# Designing an antibody Fv against TsaE

Our target is the tRNA threonylcarbamoyladenosine biosynthesis protein TsaE from an Anaerolineae bacterium.

Target sequence: MIILLSHSTNETERIGEALGRVMQPGDVVALIGDLGAGKTCLTRGIARGLGIDDAVTSPTFILVAEYTTARGFTLYHADCYRLGDAAVAEAESIGLAEMMEGQGVAVVEWAERIARLLPGDTLWIELVAVDDGKRQLTVQGNGSRTRSLMQTLESLDTVPCC

Starting Fv, numbered sequentially along each chain: VH: QVQLVQSGAEVKKPGASVKVSCKASGYDFTDSVMHWVRQAPGQGLEWMGTIIVDDDTPNYAQKFQGRVSMTRDTSTSTVYMELSSLRYEDTAVYYCARQPVKQVGDIRLARGGLFDYWGQGTLVTVSS VL: QSVLTQPASVSGSPGQSITISCTGTSSDILGYNQVSWYQQHPGKAPKLMIYENSKRPSGVSSRFSGSKSGNTASLTISGLQAEDEADYYCFSYTFNQGNVFGGGTKLTVL

Co-folded model of the target and the binder:
Amino acid sequence: MIILLSHSTNETERIGEALGRVMQPGDVVALIGDLGAGKTCLTRGIARGLGIDDAVTSPTFILVAEYTTARGFTLYHADCYRLGDAAVAEAESIGLAEMMEGQGVAVVEWAERIARLLPGDTLWIELVAVDDGKRQLTVQGNGSRTRSLMQTLESLDTVPCC
Amino acid sequence: QVQLVQSGAEVKKPGASVKVSCKASGYDFTDSVMHWVRQAPGQGLEWMGTIIVDDDTPNYAQKFQGRVSMTRDTSTSTVYMELSSLRYEDTAVYYCARQPVKQVGDIRLARGGLFDYWGQGTLVTVSS
Amino acid sequence: QSVLTQPASVSGSPGQSITISCTGTSSDILGYNQVSWYQQHPGKAPKLMIYENSKRPSGVSSRFSGSKSGNTASLTISGLQAEDEADYYCFSYTFNQGNVFGGGTKLTVL
């Protein structure tokens, strides 16, 4: 488990960009945090690192948005906020698990609602707002891909946003 | 060598406040998150909160929200924990514990659950 | 609301191996969380024994090892010695409760 201390929206996006630059097909990033904690901000950074030029916004109403990356695979951006008490069954009925098993990468907001559908080698990031613009990111993973992603964050030179 | 030296034992009445100090030496004081942990007599360890020393940013356990204040003084390399509206159940040994922080590019990084050095503890007794 | 559950006590004889468990409750995503272990002798501050499930800090004997499977973390002490008699606490960051210690386990060496 590593803890990253972000002082601004720009730093949070740069953390995401660093992940996006090294993510590979099959990778899943699960995001946890309250409304306004910075999940979509981190996702915009990830999308930038994947070479996505489109405006990335939360897909809350459509559940899943798909983006073509510069490296020839798909980003699946899911938001589980609206899933009810049977969230796992609802996610299965719309094919969310099959999307995550494809040849792309996934970023899942409110991921705790479907935790048991996610691969064992999922990178979990909790975002907590600790002051205006400041975020604490708690990053955990126990598999080979997630350890590699965490190692990138441990040794990364931050790249500028935009 | 890293040391955390806490202030001495205190006896307080219910409704009072206590302020415990923890003076750090042997490392760059700003390269740390300082945690506060208490232990009631015969009980387990209870996490109370943190202060990010470099930017003076506290984070408190919800149980203590509104009663606890964590601050620091970089000129003396000292962190403080103040607990107000004391009750009999606040009788405990209070520990400070260091979590190291390193710079990785522009990012500050800490390893979760890595409290490598602890203060000696400060007994606070609440009695009438 | 996750609470880390430890047995209240365990015991062993010198030279034996013992294991102390730390289990997250149901609906907790503790399977993703990493666990630390602390040793505390009477009247002393806690000492870090294991972090990140299985890593030993410098100066901790290789007789201490940690592992995690699903929602259960384990601290194993091999070649049990009299000085191992202490209280042991697991610690984790949980998504429902934040930073939390387990209830503690008293190890008695017979």

Every structure and binding effect we discuss is a computer prediction, not a measurement.

## 1. Heavy-chain R108P + light-chain N33E

We begin with heavy-chain R108P + light-chain N33E, and the design ranks far better. The starting Fv has no reliable placement on the target. Now P108, in CDR-H3, lies against target L5 and H7 and forms a backbone-to-backbone hydrogen bond with L5, while E33, in CDR-L1, touches target Q140. Proline may preshape the loop to meet the target's strand, though we cannot divide the credit. This pair becomes our parent sequence.

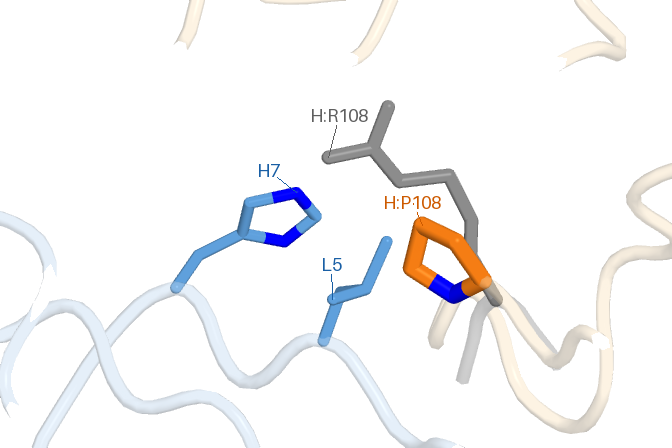
Heavy-chain R108P beside target L5 and H7, with the old side chain gray, the new one orange and target residues blue. Dashes in these pictures mark polar contacts in a single prediction; the text counts only contacts that most of the models share.

## 2. Heavy-chain D55G + L109V

Heavy-chain D55G + L109V brings a large predicted loss. In the parent, D55 in CDR-H2 makes a salt bridge with target K134, and L109 in CDR-H3 rests on target I2, L4 and E154. Glycine removes the charge and valine shortens the hydrophobic reach. Either could explain why the Fv no longer docks convincingly.

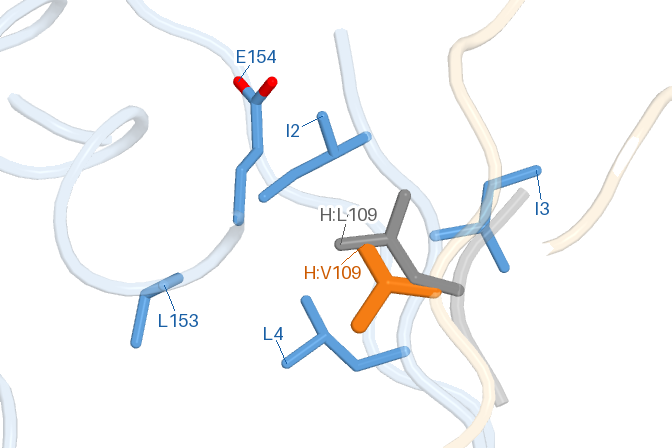
Heavy-chain L109V near target I2, L4 and E154.

## 3. Light-chain N53L + Y93P

With light-chain N53L + Y93P, the modelled interface deteriorates sharply, leaving no dependable pose. N53, in CDR-L2, only grazes target N142. Y93, in CDR-L3, covers target M1, E126 and T138 and hydrogen-bonds to E126. Losing that ring and hydroxyl seems the likelier cause, but the two mutations are not tested separately.

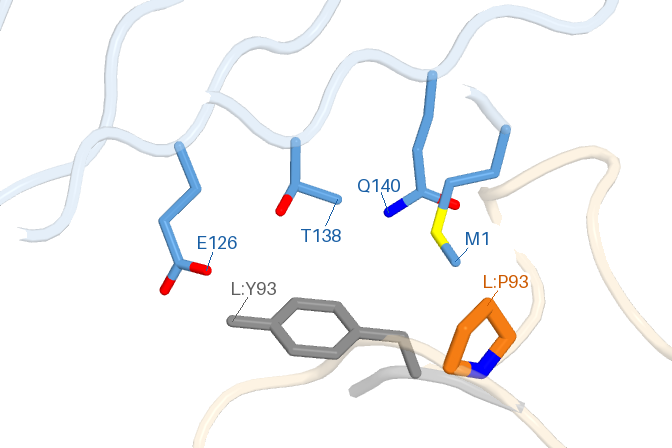
Light-chain Y93P laid onto the parent's pose, with target M1, E126 and T138.

## 4. Heavy-chain G105E

Next is heavy-chain G105E, which ranks far worse. The parent's glycine, in CDR-H3, uses its backbone to hydrogen-bond with target R14 and D157, and the mutant has no clear placement. Glutamate might seem a good partner for an arginine, but it may crowd this spot, repel D157 or disfavor a bend that glycine allows.

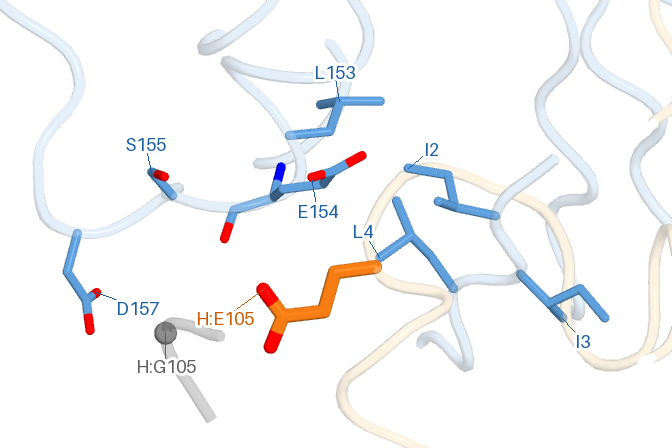
Heavy-chain G105E laid onto the parent's pose, near target E154, S155 and D157.

## 5. Heavy-chain I107R

Heavy-chain I107R gives a large predicted loss. This CDR-H3 isoleucine nestles against target L4, E11 and I15, and with arginine the pose becomes uncertain. Although E11 offers an opposite charge, L4 and I15 are hydrophobic, so the site probably needs a well-fitting nonpolar side chain.

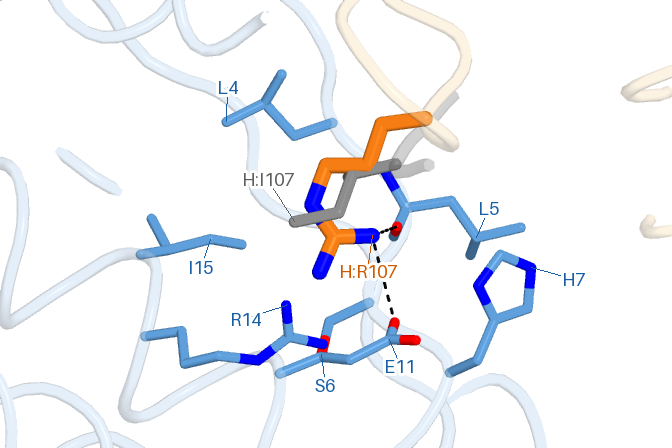
Heavy-chain I107R among target L4, E11 and I15.

## 6. Heavy-chain D55N + L109F

The design carrying heavy-chain D55N + L109F ranks far worse and cannot be placed with confidence. Asparagine resembles aspartate in shape but cannot form the salt bridge to target K134. Phenylalanine may be too bulky for the space by target I2, L4 and E154. As in design 2, we cannot tell which position is responsible.

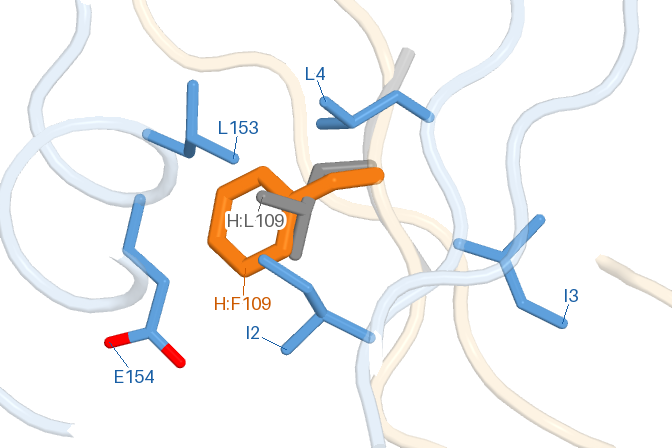
Heavy-chain L109F near target I2, L4 and E154.

## 7. Light-chain Q34T

With light-chain Q34T, the modelled interface improves. The CDR-L1 glutamine hydrogen-bonds to the backbone of target M1. Threonine keeps that bond and also packs against the methionine, plausibly because it is compact and carries a methyl group. Nearby, light-chain E33 gains a hydrogen bond to target N142, Y32 loses its backbone bond to that residue, and Y93 loses its packing against target E126. We carry T34 forward.

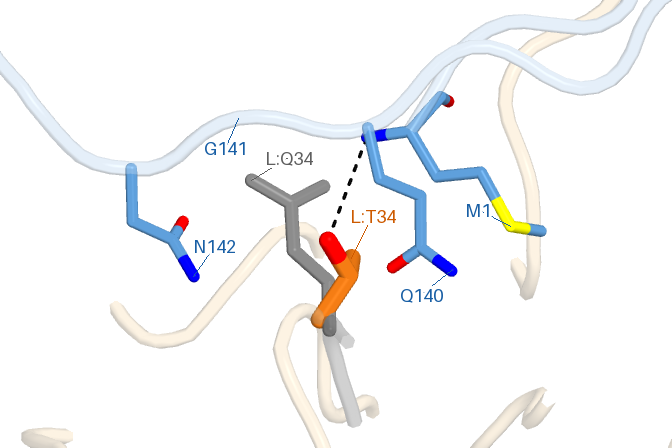
Light-chain Q34T with target M1, Q140 and N142.

## 8. Heavy-chain I52L

Heavy-chain I52L yields a predicted gain. Both isomers touch target L5 from CDR-H2, so the visible differences lie with their neighbors: heavy-chain D55 now meets target H7, T57 hydrogen-bonds to target K134, and N59 reaches target V130. Moving the side-chain branch may let the loop settle closer. L52 joins the parent sequence.

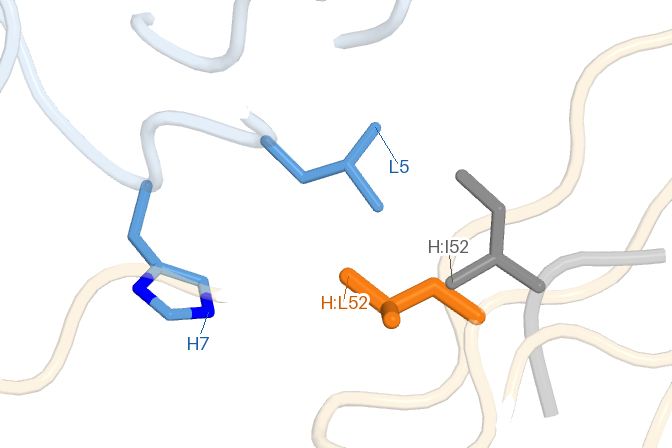
Heavy-chain I52L beside target L5 and H7.

## 9. Heavy-chain P108Y

Now take heavy-chain P108Y, which ranks far worse. Tyrosine preserves the backbone bond to target L5 and the packing on L5 and H7, so its own contacts do not explain the result. Elsewhere, amid other shifts, heavy-chain G105 loses its bond to target R14, and heavy-chain D106 approaches the like-charged target E11. Perhaps proline holds the loop in a shape that neither tyrosine nor the original arginine maintains.

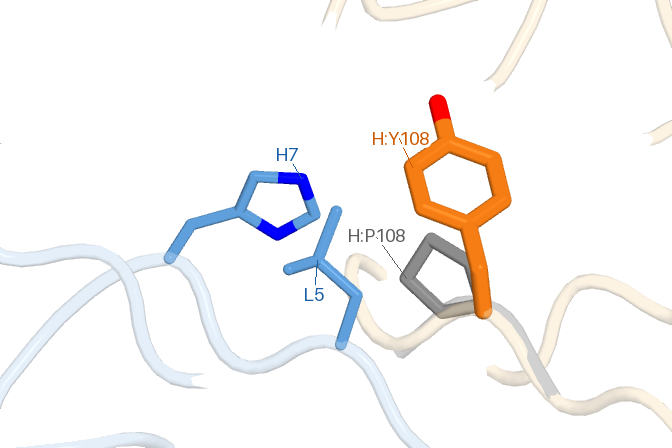
Heavy-chain P108Y beside target L5 and H7.

## 10. Light-chain F95S

The modelled interface deteriorates badly with light-chain F95S. In the parent, this CDR-L3 ring sits against target I32, W124, E126 and Q140. Small, polar serine cannot cover that partly hydrophobic strand surface, which probably explains why no convincing pose remains.

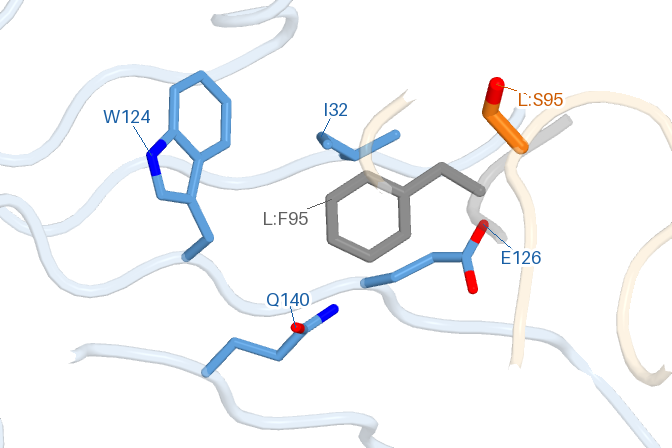
Light-chain F95S laid onto the parent's pose, with target I32, W124, E126 and Q140.

## 11. Heavy-chain I107P

For heavy-chain I107P we see a large predicted loss, and no reliable pose. Proline is nonpolar, but it lacks isoleucine's reach toward target L4, E11 and I15 and restricts the backbone. Together with I107R, this suggests that shape matters here as well as hydrophobicity.

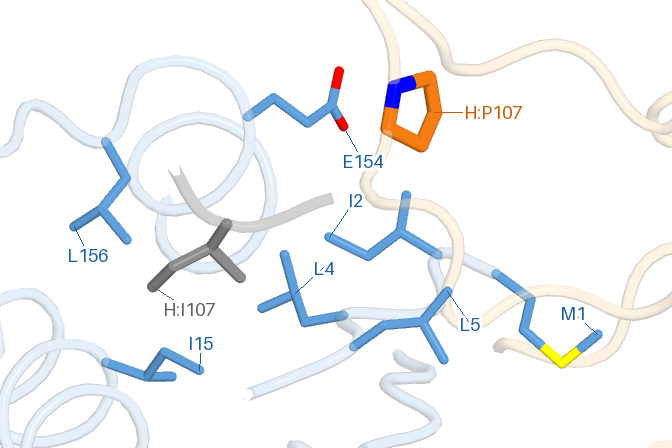
Heavy-chain I107P laid onto the parent's pose, near target L4, L5 and I15.

## 12. Light-chain Y32L + T34G

Light-chain Y32L + T34G ranks far worse. At position 32, neither residue makes a lasting contact with the target. At 34, glycine barely brushes target M1, where threonine packs against it, and light-chain Y93 also loses packing against target E126. Weaker coverage of M1 is a plausible cause, though Y32L could contribute by altering CDR-L1.

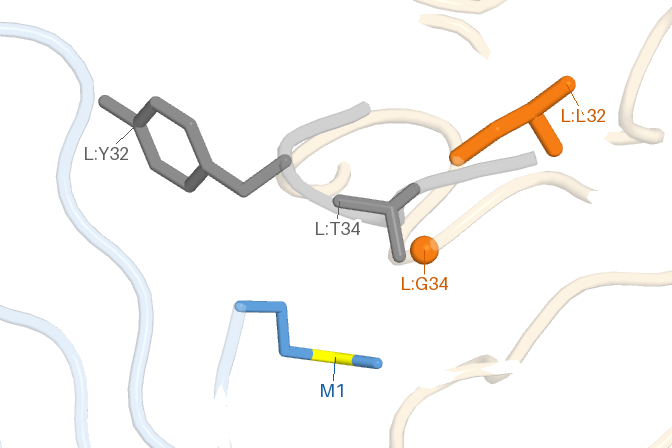
Light-chain Y32L + T34G near target M1, with the parent laid onto the new pose.

## 13. Light-chain Y32F

Light-chain Y32F ranks about the same as the parent. Neither ring engages the target steadily in this comparison, so the hydroxyl appears dispensable in this setting. We keep the tyrosine.

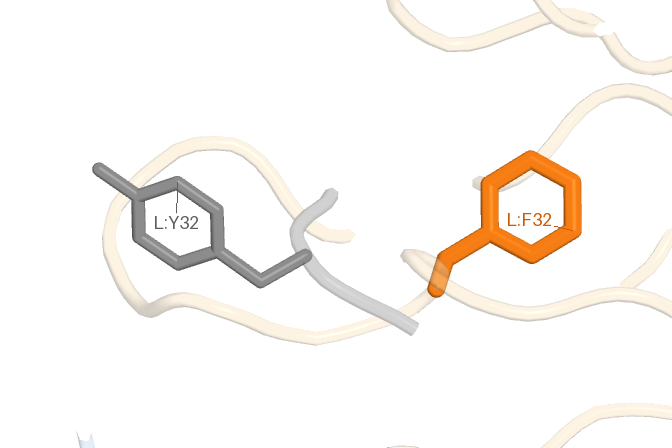
Light-chain Y32F with the parent laid onto the new pose and no target residue close enough to draw.

## 14. Heavy-chain Q103L

Heavy-chain Q103L leaves the modelled interface essentially unchanged. Although it belongs to CDR-H3, this position has no persistent target contact as either glutamine or leucine, so the added hydrophobicity presumably has nothing to act on. Q103 stays.

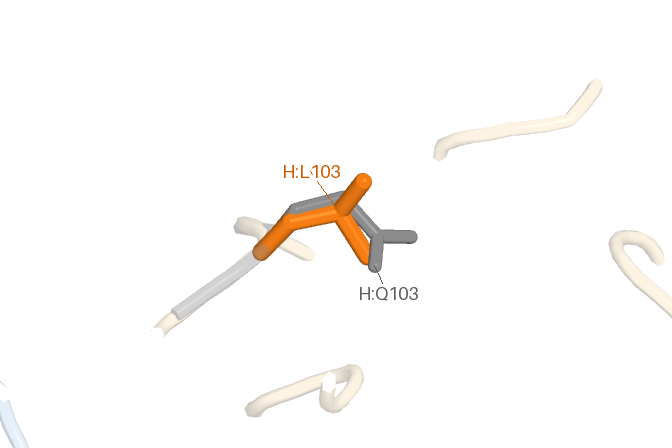
Heavy-chain Q103L, with no target residue close enough to draw.

## 15. Heavy-chain D106L + L109I

Heavy-chain D106L + L109I produces a large predicted loss. Position 106 only skims target H7 and E11 before and after, with leucine also brushing target T158. I109 meets the same target I2, L4 and E154 as leucine does. Some contacts appear elsewhere, but heavy-chain D55, T57 and N59 lose those gained in design 8. The Fv may have shifted at the expense of CDR-H2, and either mutation could be behind that.

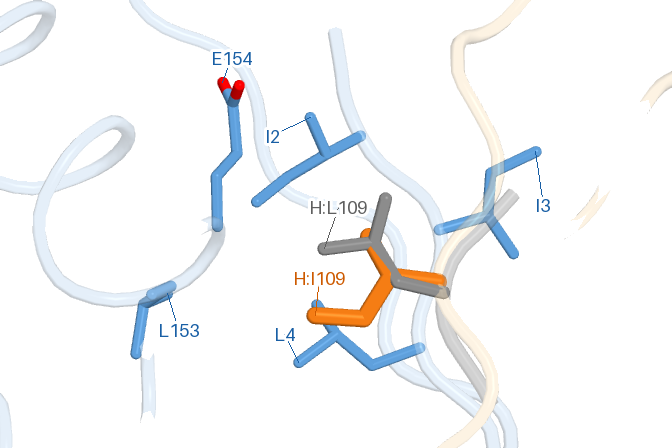
Heavy-chain L109I near target I2, L4 and E154.

## 16. Heavy-chain G112A

With heavy-chain G112A, the design ranks better. The CDR-H3 glycine makes a backbone-to-backbone hydrogen bond with target M1. Alanine retains it and adds packing against target M1 and I3, suggesting that its methyl fills a small hydrophobic gap. Light-chain F95 also reaches M1 and light-chain Y93 bonds to target Q136, while heavy-chain N59 loses touch with target V130. We keep A112.

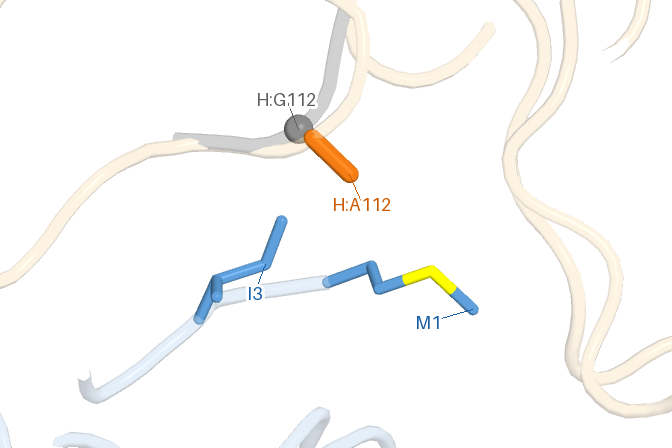
Heavy-chain G112A beside target M1 and I3.

## What this target wants from a binder

The best design combines heavy-chain I52L + R108P + G112A with light-chain N33E + Q34T. It ranks far better than the start and has a confidently predicted interface.

Final sequence: VH: QVQLVQSGAEVKKPGASVKVSCKASGYDFTDSVMHWVRQAPGQGLEWMGTILVDDDTPNYAQKFQGRVSMTRDTSTSTVYMELSSLRYEDTAVYYCARQPVKQVGDIPLARAGLFDYWGQGTLVTVSS VL: QSVLTQPASVSGSPGQSITISCTGTSSDILGYETVSWYQQHPGKAPKLMIYENSKRPSGVSSRFSGSKSGNTASLTISGLQAEDEADYYCFSYTFNQGNVFGGGTKLTVL

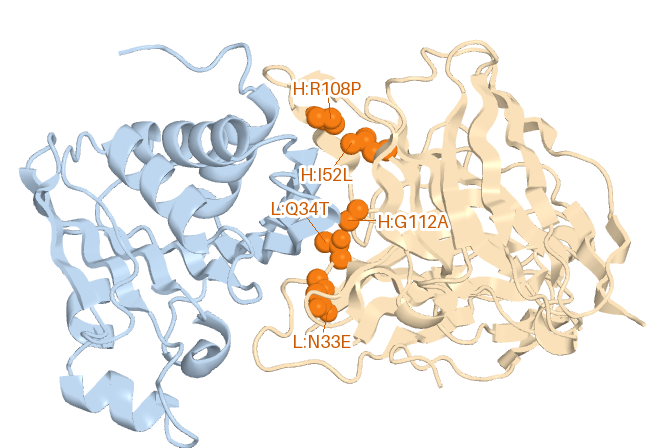
The whole final complex, with the target pale blue, the binder pale orange and side chains that differ from the start as orange spheres.

The predictions favor a CDR-H3 that runs along the target's N-terminal strand, with heavy-chain P108, A110 and A112 pairing with the backbones of target L5, I3 and M1. They favor glycine at heavy-chain 105, isoleucine at 107, proline at 108 and a small methyl group at 112. Heavy-chain R111 adds a salt bridge to target E154.

In CDR-H2, leucine at 52 is preferred against target L5. Heavy-chain D55, opposite target K134, and L109, against target I2 and L4, look worth keeping, although neither is ever mutated alone.

On the light chain, the models favor threonine at 34 against target M1 and an aromatic ring at 95 over target I32 and W124. Y93 probably matters too, for its packing and its bonds to target E126 and Q136. Light-chain Y32 tolerates phenylalanine earlier on, but contacts target G120, W124 and Q140 in the final model, so that tolerance may not carry over.

The predictions argue against putting charge at heavy-chain 105 or 107 just because an opposite charge is nearby, against proline at 107, and against stripping the ring from light-chain 95. The clearest single gains come from subtle mutations that keep an existing contact and add a little packing around it.